Substitutions in a nanobody modelled against a Deefgea BTB domain-containing protein

The target, a BTB domain-containing protein from Deefgea or possibly one domain of it, had this sequence: MAEIKLKRTTWRGAILLEGTEPLMVKVSQASENQLELTSPNALPLDVVMRFYLDVLDASRKNHEYIPMKVKVAESVLVASAHVFRSKLKITQIDEKPLAMLKTALDALN

The starting binder, a nanobody of 115 residues, had this sequence: QVQLQESGGGLVQAGGSLRLSCAASGSIDGSDITTWYRQAPGKQREWVATMLGNRAIGYASSVEGRFTLSRDNAKNTVYLQMNSLKPEDTAVYYCNLYEYDVDYWGQGTQVTVSS

Backbone model:
Amino acid sequence: MAEIKLKRTTWRGAILLEGTEPLMVKVSQASENQLELTSPNALPLDVVMRFYLDVLDASRKNHEYIPMKVKVAESVLVASAHVFRSKLKITQIDEKPLAMLKTALDALN
Amino acid sequence: QVQLQESGGGLVQAGGSLRLSCAASGSIDGSDITTWYRQAPGKQREWVATMLGNRAIGYASSVEGRFTLSRDNAKNTVYLQMNSLKPEDTAVYYCNLYEYDVDYWGQGTQVTVSS
Repeated sequence: MAEIKLKRTTWRGAILLEGTEPLMVKVSQASENQLELTSPNALPLDVVMRFYLDVLDASRKNHEYIPMKVKVAESVLVASAHVFRSKLKITQIDEKPLAMLKTALDALN
Repeated sequence: QVQLQESGGGLVQAGGSLRLSCAASGSIDGSDITTWYRQAPGKQREWVATMLGNRAIGYASSVEGRFTLSRDNAKNTVYLQMNSLKPEDTAVYYCNLYEYDVDYWGQGTQVTVSS
């Protein structure tokens, strides 16, 4: 059973790695339980990482980043573009952040 | 357009404290990413701490437990409270504001920690 329908986004986010500078990424697709993003370097596999998703609207007022935990499920080097394309599973997201994510996804076409 | 001004630097003895300010001229909402970096003479710029909106999300291992981020939204200002300062904290400290694919940088504020 898979209900995944990824929607294209122009969202951004921050991947938190303990003790190192957060990695700013562009999120190309998202659903309630998955993210697809690109990064200049490989991401660690099988590591639960904290993540903040930035779903800013045109007003840019009263925005909050959506906190969650994620893990890399797949990662592919796109050699022609010198980036890694990774699919991440959302492994933990609290009820209020999840409602925010659902609302943001519903606003996409 | 946003302009950033750091302040609060100076000379302090080891073990002392300073509070740096990063004040923005213009409208900053609570979804901005503010990052402090520092650069000592002859060294590469080093990441110090990052704040996402009103939440501190990371500190460099060398400063964790000694430095604390905070924000005053009414003043459009992010603070870096630096306690238990060491001579190795001596550097020019810069704030960076990342907003919607644009980076803004301040001119820096000098922190000098004497032994």

Residues were numbered sequentially along each chain, not by an antibody scheme. The target site comprised strands bearing Leu16, Met24, Tyr52, His63 and Tyr65, and a loop running from Leu17 to Pro22. The binder's CDR1 and CDR2 met the strands, while CDR2 and framework residues Tyr37 and Trp47 met the loop. All structures were predicted, and every binding outcome was computed from their interfaces rather than measured.

The first design combined L52R, R55Q and I57V in CDR2. All three original residues had touched target Tyr52, with Leu52 also reaching target Tyr65, and Ile57 target Leu16 and Pro22. Predicted binding was much weaker than at the start, and no reliable pose emerged. Placing a charge among hydrophobic groups at position 52 was a plausible cause.

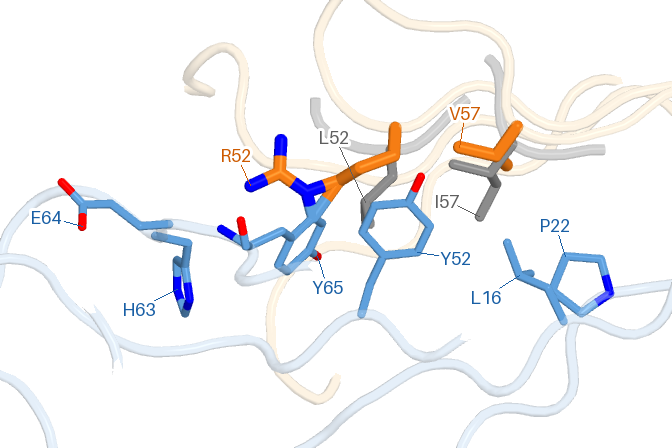
I57V and L52R near target Leu16, Pro22, Tyr52 and Tyr65, with old side chains gray, new ones orange and target residues blue. Throughout, dashed lines are the polar contacts of just the one model drawn; the description keeps to bonds found in a majority of the models.

G30N, S31T and G58Q came next. Ser31 had rested against target His63, and neither glycine had made a steady contact. This was a better predicted binder and became the working design. Asn30 only grazed His63, but Thr31 packed against target Asp54, His63, Glu64 and Tyr65, with a backbone hydrogen bond to Tyr65. Gln58 lay on target Leu16 and hydrogen-bonded to the Leu17 backbone. The larger side chains at 31 and 58 probably filled unused space, although binder Ile57 lost its contacts.

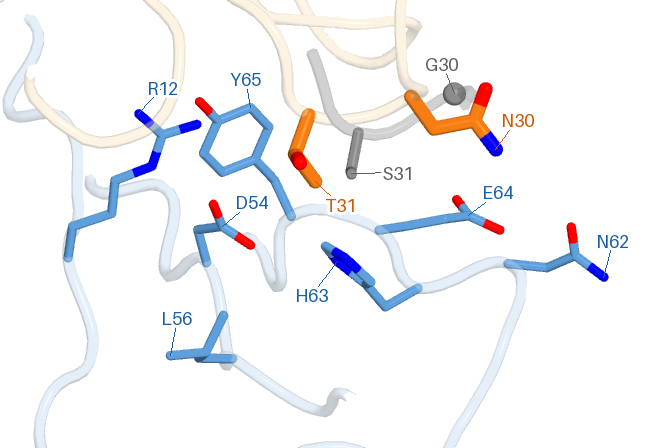
S31T and G30N beside target Asp54, His63, Glu64 and Tyr65.

Another design carried L52Y, G53D and Y100G. Leu52 had sat among target Ala14, Leu16, Pro22 and Tyr65, Gly53 had brushed Tyr65, and Tyr100 in CDR3 had touched target Leu56. The set was predicted to diminish binding sharply, and the binder could not be placed with confidence. Crowding in CDR2 or the missing CDR3 ring could have been responsible.

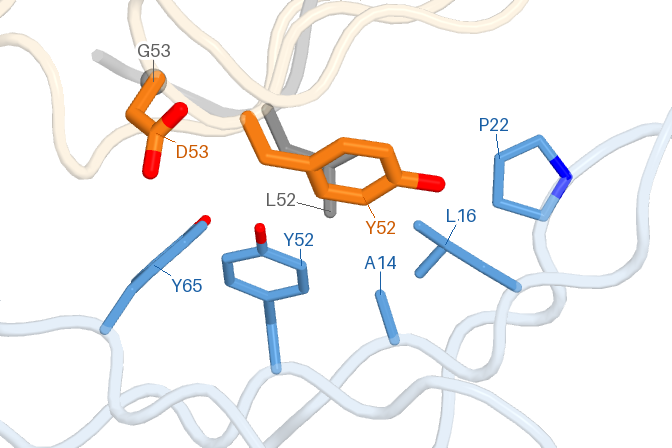
L52Y and G53D near target Ala14, Leu16, Pro22 and Tyr65.

G53V, N54K and Q58K replaced the glycine beside target Tyr65, an asparagine with no steady partner, and the glutamine bonded to the target's Leu17 backbone. The result was a far poorer predicted binder, without a dependable pose. Valine may have strained a turn suited to glycine, or Lys58 may have been repelled by nearby target Arg50.

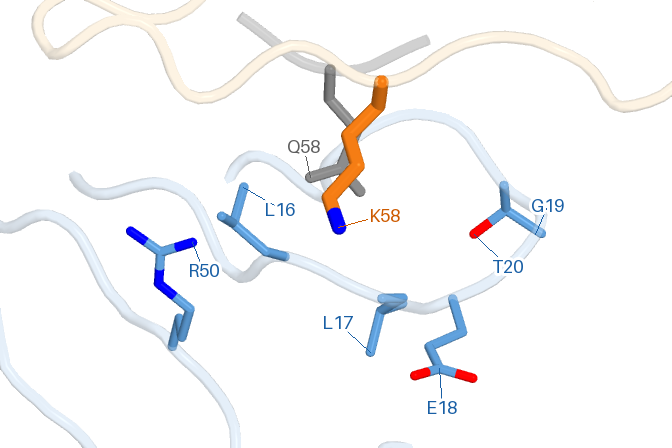
Q58K beside target Leu16, Leu17 and Arg50.

I28L was paired with R55I. Ile28 had made no steady contact, whereas Arg55 had packed on target Tyr52 and Tyr65, formed a salt bridge with target Glu64 and bonded to the Tyr65 backbone. Predicted binding was about the same, and the working design stayed. Ile55 kept only Tyr52, and binder Thr31 lost some packing, but binder Ile57 regained target Leu16, Pro22 and Tyr52, perhaps in compensation. The salt bridge appeared dispensable.

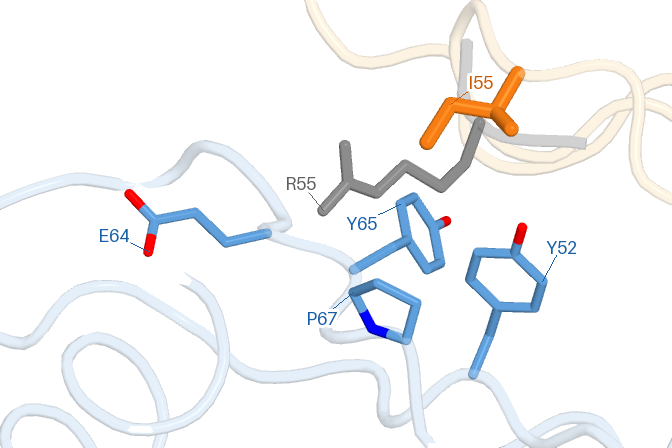
R55I beside target Tyr52, Glu64 and Tyr65.

The next design made I33T, L52V and Y98M. Ile33 and Tyr98 had both touched target Met24, Ile33 had also reached Tyr65, and Leu52 had occupied the patch around target Leu16. The combination was predicted to be harmless but was not adopted. Thr33 and Met98 only skimmed Met24, while Val52 retained target Ala14, Pro22 and Tyr65. A smaller aliphatic residue apparently covered enough of that patch.

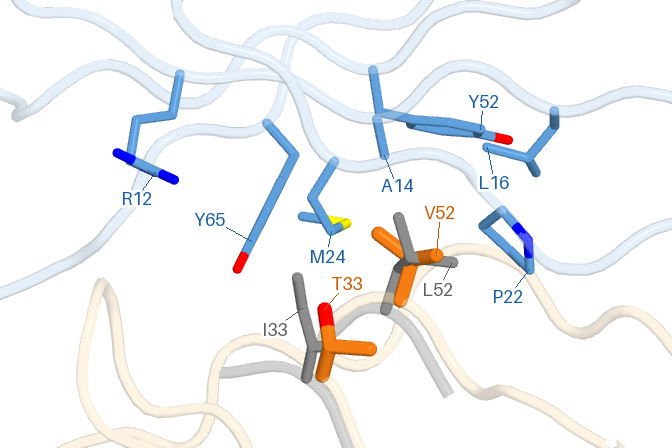
L52V and I33T near target Ala14, Pro22, Met24 and Tyr65.

L52A, R55K and Y98R altered the same leucine, the arginine paired with target Glu64, and the tyrosine on target Met24. Predicted binding was far weaker, with no trustworthy pose. Alanine may have been too small for the patch, and arginine may have been ill suited to the nonpolar Met24.

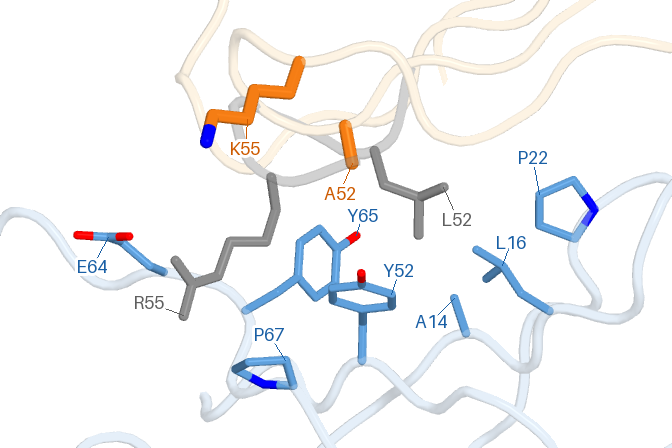
L52A and R55K, overlaid on the working design's pose, near target Leu16, Tyr52, Glu64 and Tyr65.

T31E, D32Q and Q58M changed the threonine nestled against target Asp54 and His63 to Tyr65, an aspartate without contacts, and the glutamine at target Leu16 and Leu17. This was a poorer predicted binder. Glu31 kept only His63 and the backbone bond, probably because an acid sat badly near target Asp54 and Glu64. Met58 packed on target Leu16 and Pro22 but lacked an amide to bond with Leu17.

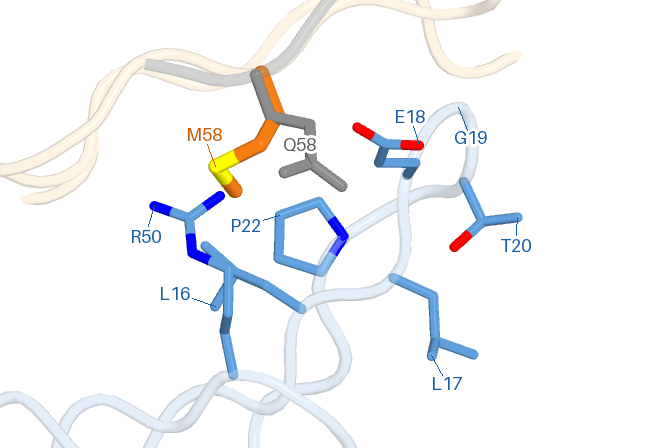
Q58M beside target Leu16, Leu17 and Pro22.

R55I was then combined with D29S and E99Q. Arg55 had held the salt bridge to target Glu64, while Asp29 and Glu99 had lightly touched target His63 and Arg12, respectively. The set was predicted to boost binding and gave the new working design. Ile55 packed on target Tyr52 and Tyr65, and Ser29 and Gln99 made no steady contact. Binder Thr31 gained a hydrogen bond to target Asp54, and binder Tyr100 met His63. Since R55I had brought no gain alongside I28L, removing the two acids may have mattered.

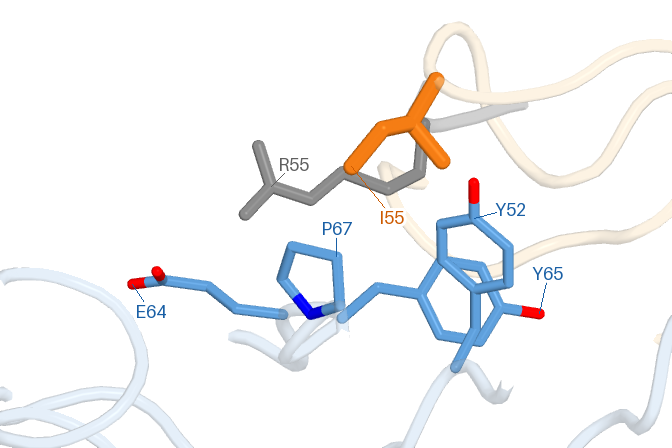
R55I near target Tyr52, Tyr65 and Pro67.

I33V shortened a side chain lying on target Met24, and I57E changed one that by then had no steady partner. Predicted binding was stronger, and both were carried forward. Val33 still touched Met24 and Glu57 remained free, so the contacts did not explain the gain.

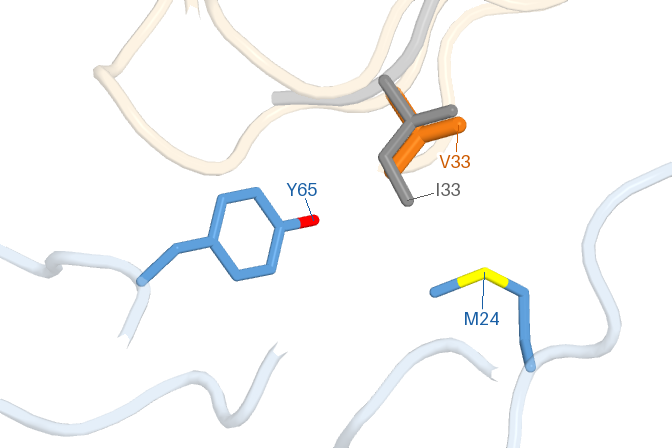
I33V beside target Met24 and Tyr65.

D32S and D103N replaced two aspartates, in CDR1 and CDR3, that lacked steady target contacts. The pair was predicted to be helpful and entered the working design. Neither new residue engaged the target. Less negative charge facing a site with several acids might have helped, although the preceding gain had come with an added acid.

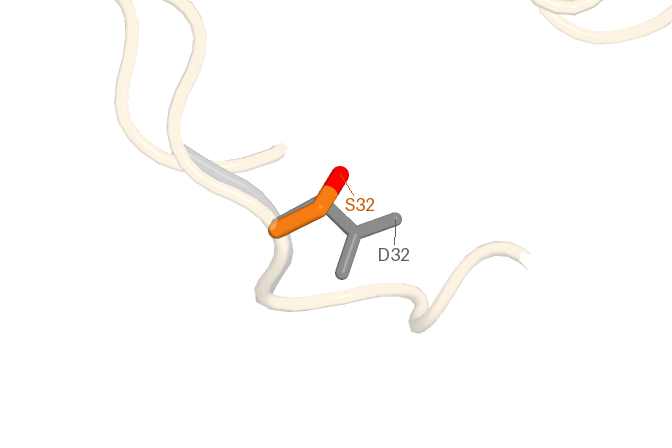
D32S, with no target residue close enough to be drawn.

V33A and Y98N reduced both side chains resting on target Met24. They were predicted to be harmful. Ala33 still reached Met24 but Asn98 did not, and a new contact between binder Asp101 and target Arg12 apparently failed to offset the thinner nonpolar cover.

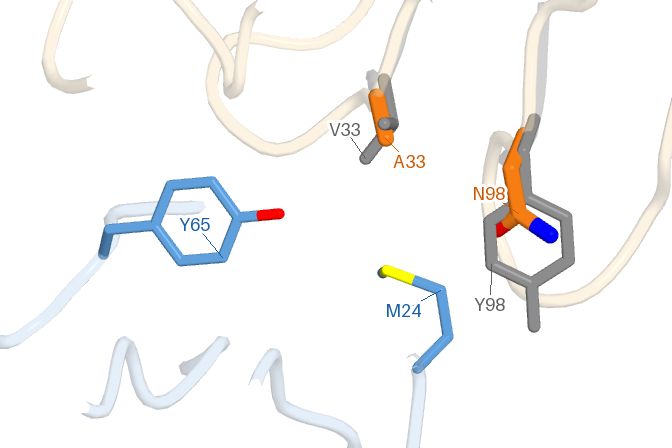
V33A and Y98N near target Met24 and Tyr65.

V33I and Y98A revisited those Met24 contacts, together with Y59E at a tyrosine that had grazed target Gly19. Predicted binding was weaker. Ile33 held Met24 and Glu59 still grazed Gly19, but Ala98 lost contact. With the previous design, this suggested that position 98 needed enough length to reach Met24, though neither design isolated it.

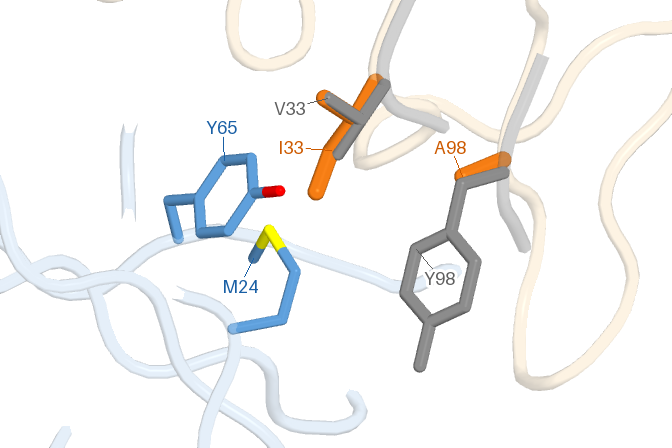
V33I and Y98A near target Met24 and Tyr65.

L52Y was next paired with Y59H. Leu52 had packed on target Ala14, Leu16, Tyr52 and Tyr65, and Tyr59 had lain at the edge of target Gly19. The design was a poorer predicted binder. The new tyrosine exchanged Tyr65 for target Pro22, and His59 made no steady contact. Binder Trp47 and Gln58 both lost Pro22, and Gln58 lost a hydrogen bond to target Arg50, suggesting that the bulky ring displaced its neighbours.

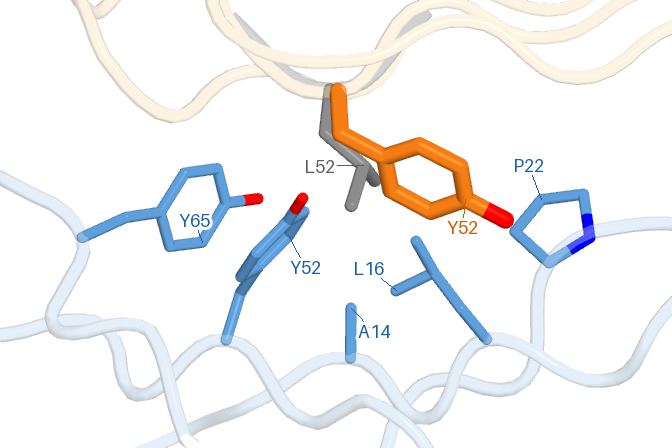
L52Y among target Ala14, Leu16, Pro22, Tyr52 and Tyr65.

T50E, I55L and Y59Q changed residues that had touched, in turn, target Pro22, the Tyr52, Tyr65 and Pro67 cluster, and marginally Gly19. They were predicted to diminish binding greatly, leaving the pose uncertain. A carboxylate pressed against Pro22 and close to target Glu21 seemed the likeliest cause.

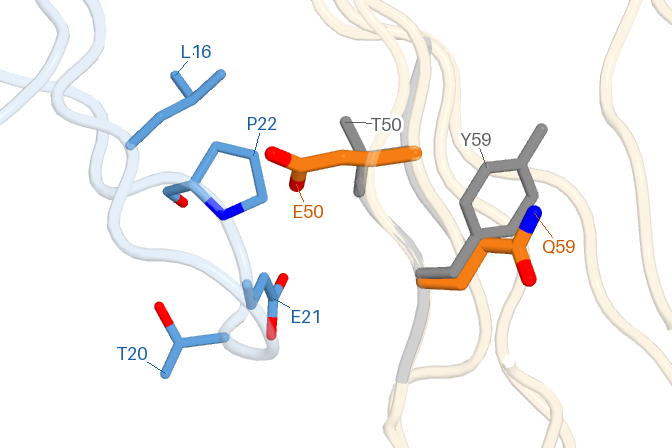
T50E and Y59Q, overlaid on the working design's pose, near target Thr20, Glu21 and Pro22.

I55V and Y100H trimmed the isoleucine on that cluster and the tyrosine on target His63. Predicted binding was essentially unchanged, and neither was retained. Val55 lost target Pro67 but kept both tyrosines, and His100 only brushed His63, implying that the lost packing was peripheral.

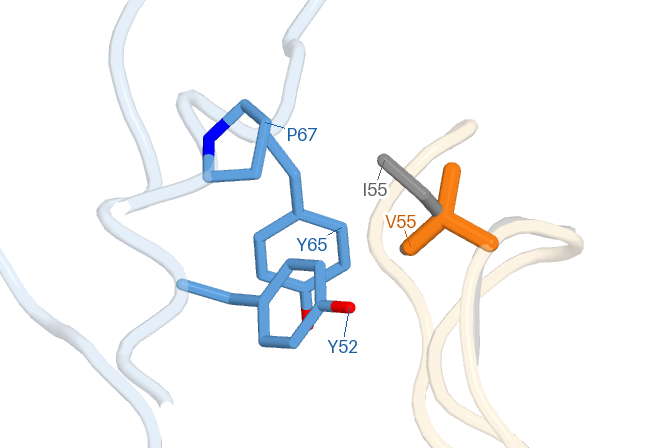
I55V beside target Tyr52, Tyr65 and Pro67.

Y100H was also combined with S32A and Q58N. Tyr100 had lain on target His63, Ser32 had been free, and Gln58 had packed on target Leu16 and Pro22 while bonding to Arg50 and the Leu17 backbone. The set was predicted to be neutral and was left aside. His100 again touched only lightly, and Ala32 stayed free. Asn58 gave up Leu16 and Arg50 but kept Pro22 and bonded to the backbone at target Leu17 and Thr20, so the shorter amide seemed an adequate replacement.

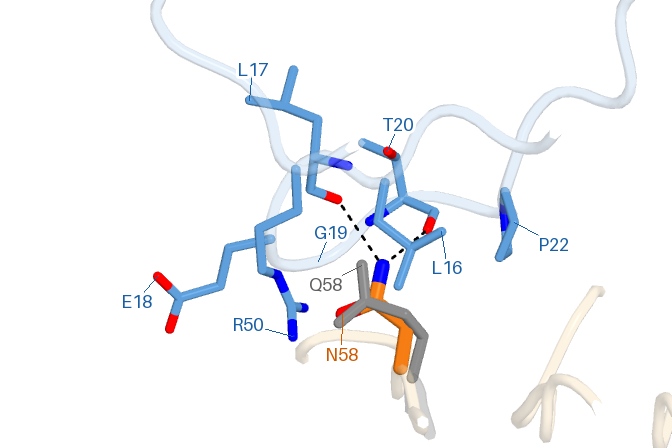
Q58N near target Leu17, Thr20, Pro22 and Arg50.

The best design overall was the one completed by D32S and D103N, which also carried D29S, G30N, S31T, I33V, R55I, I57E, G58Q and E99Q. It was a far better predicted binder than the starting nanobody, with a confidently modelled interface.

Its sequence was: QVQLQESGGGLVQAGGSLRLSCAASGSISNTSVTTWYRQAPGKQREWVATMLGNIAEQYASSVEGRFTLSRDNAKNTVYLQMNSLKPEDTAVYYCNLYQYDVNYWGQGTQVTVSS

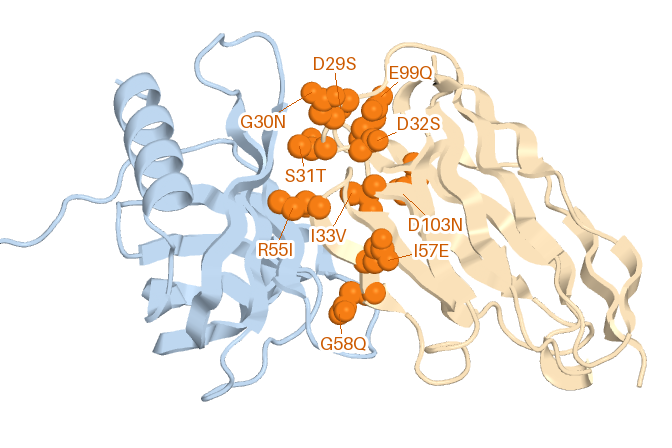
The whole final complex, with the target pale blue, the binder pale orange and side chains that differ from the start as orange spheres.

Although substitutions were never tested singly, the predictions favored a nonpolar centre with neutral hydrogen-bonding residues around it. On the binder, this meant leucine or valine at 52 for the patch around target Ala14 and Tyr65, isoleucine or valine at 55 against target Tyr52 and Tyr65, and valine at 33 with a large uncharged residue at 98 over target Met24. Threonine suited position 31 beside target Asp54, and an amide suited 58 at the target's Leu17 backbone. Binder Tyr37, Trp47 and Thr50 held the target's Glu21 and Pro22, and binder Asp101 formed a salt bridge with target Arg12, though only Thr50 among these was varied. The predictions disfavored designs with acids at 31 or 50, arginine, alanine or tyrosine at 52, replacement of Gly53, lysine or methionine at 58, and short or charged residues at 98.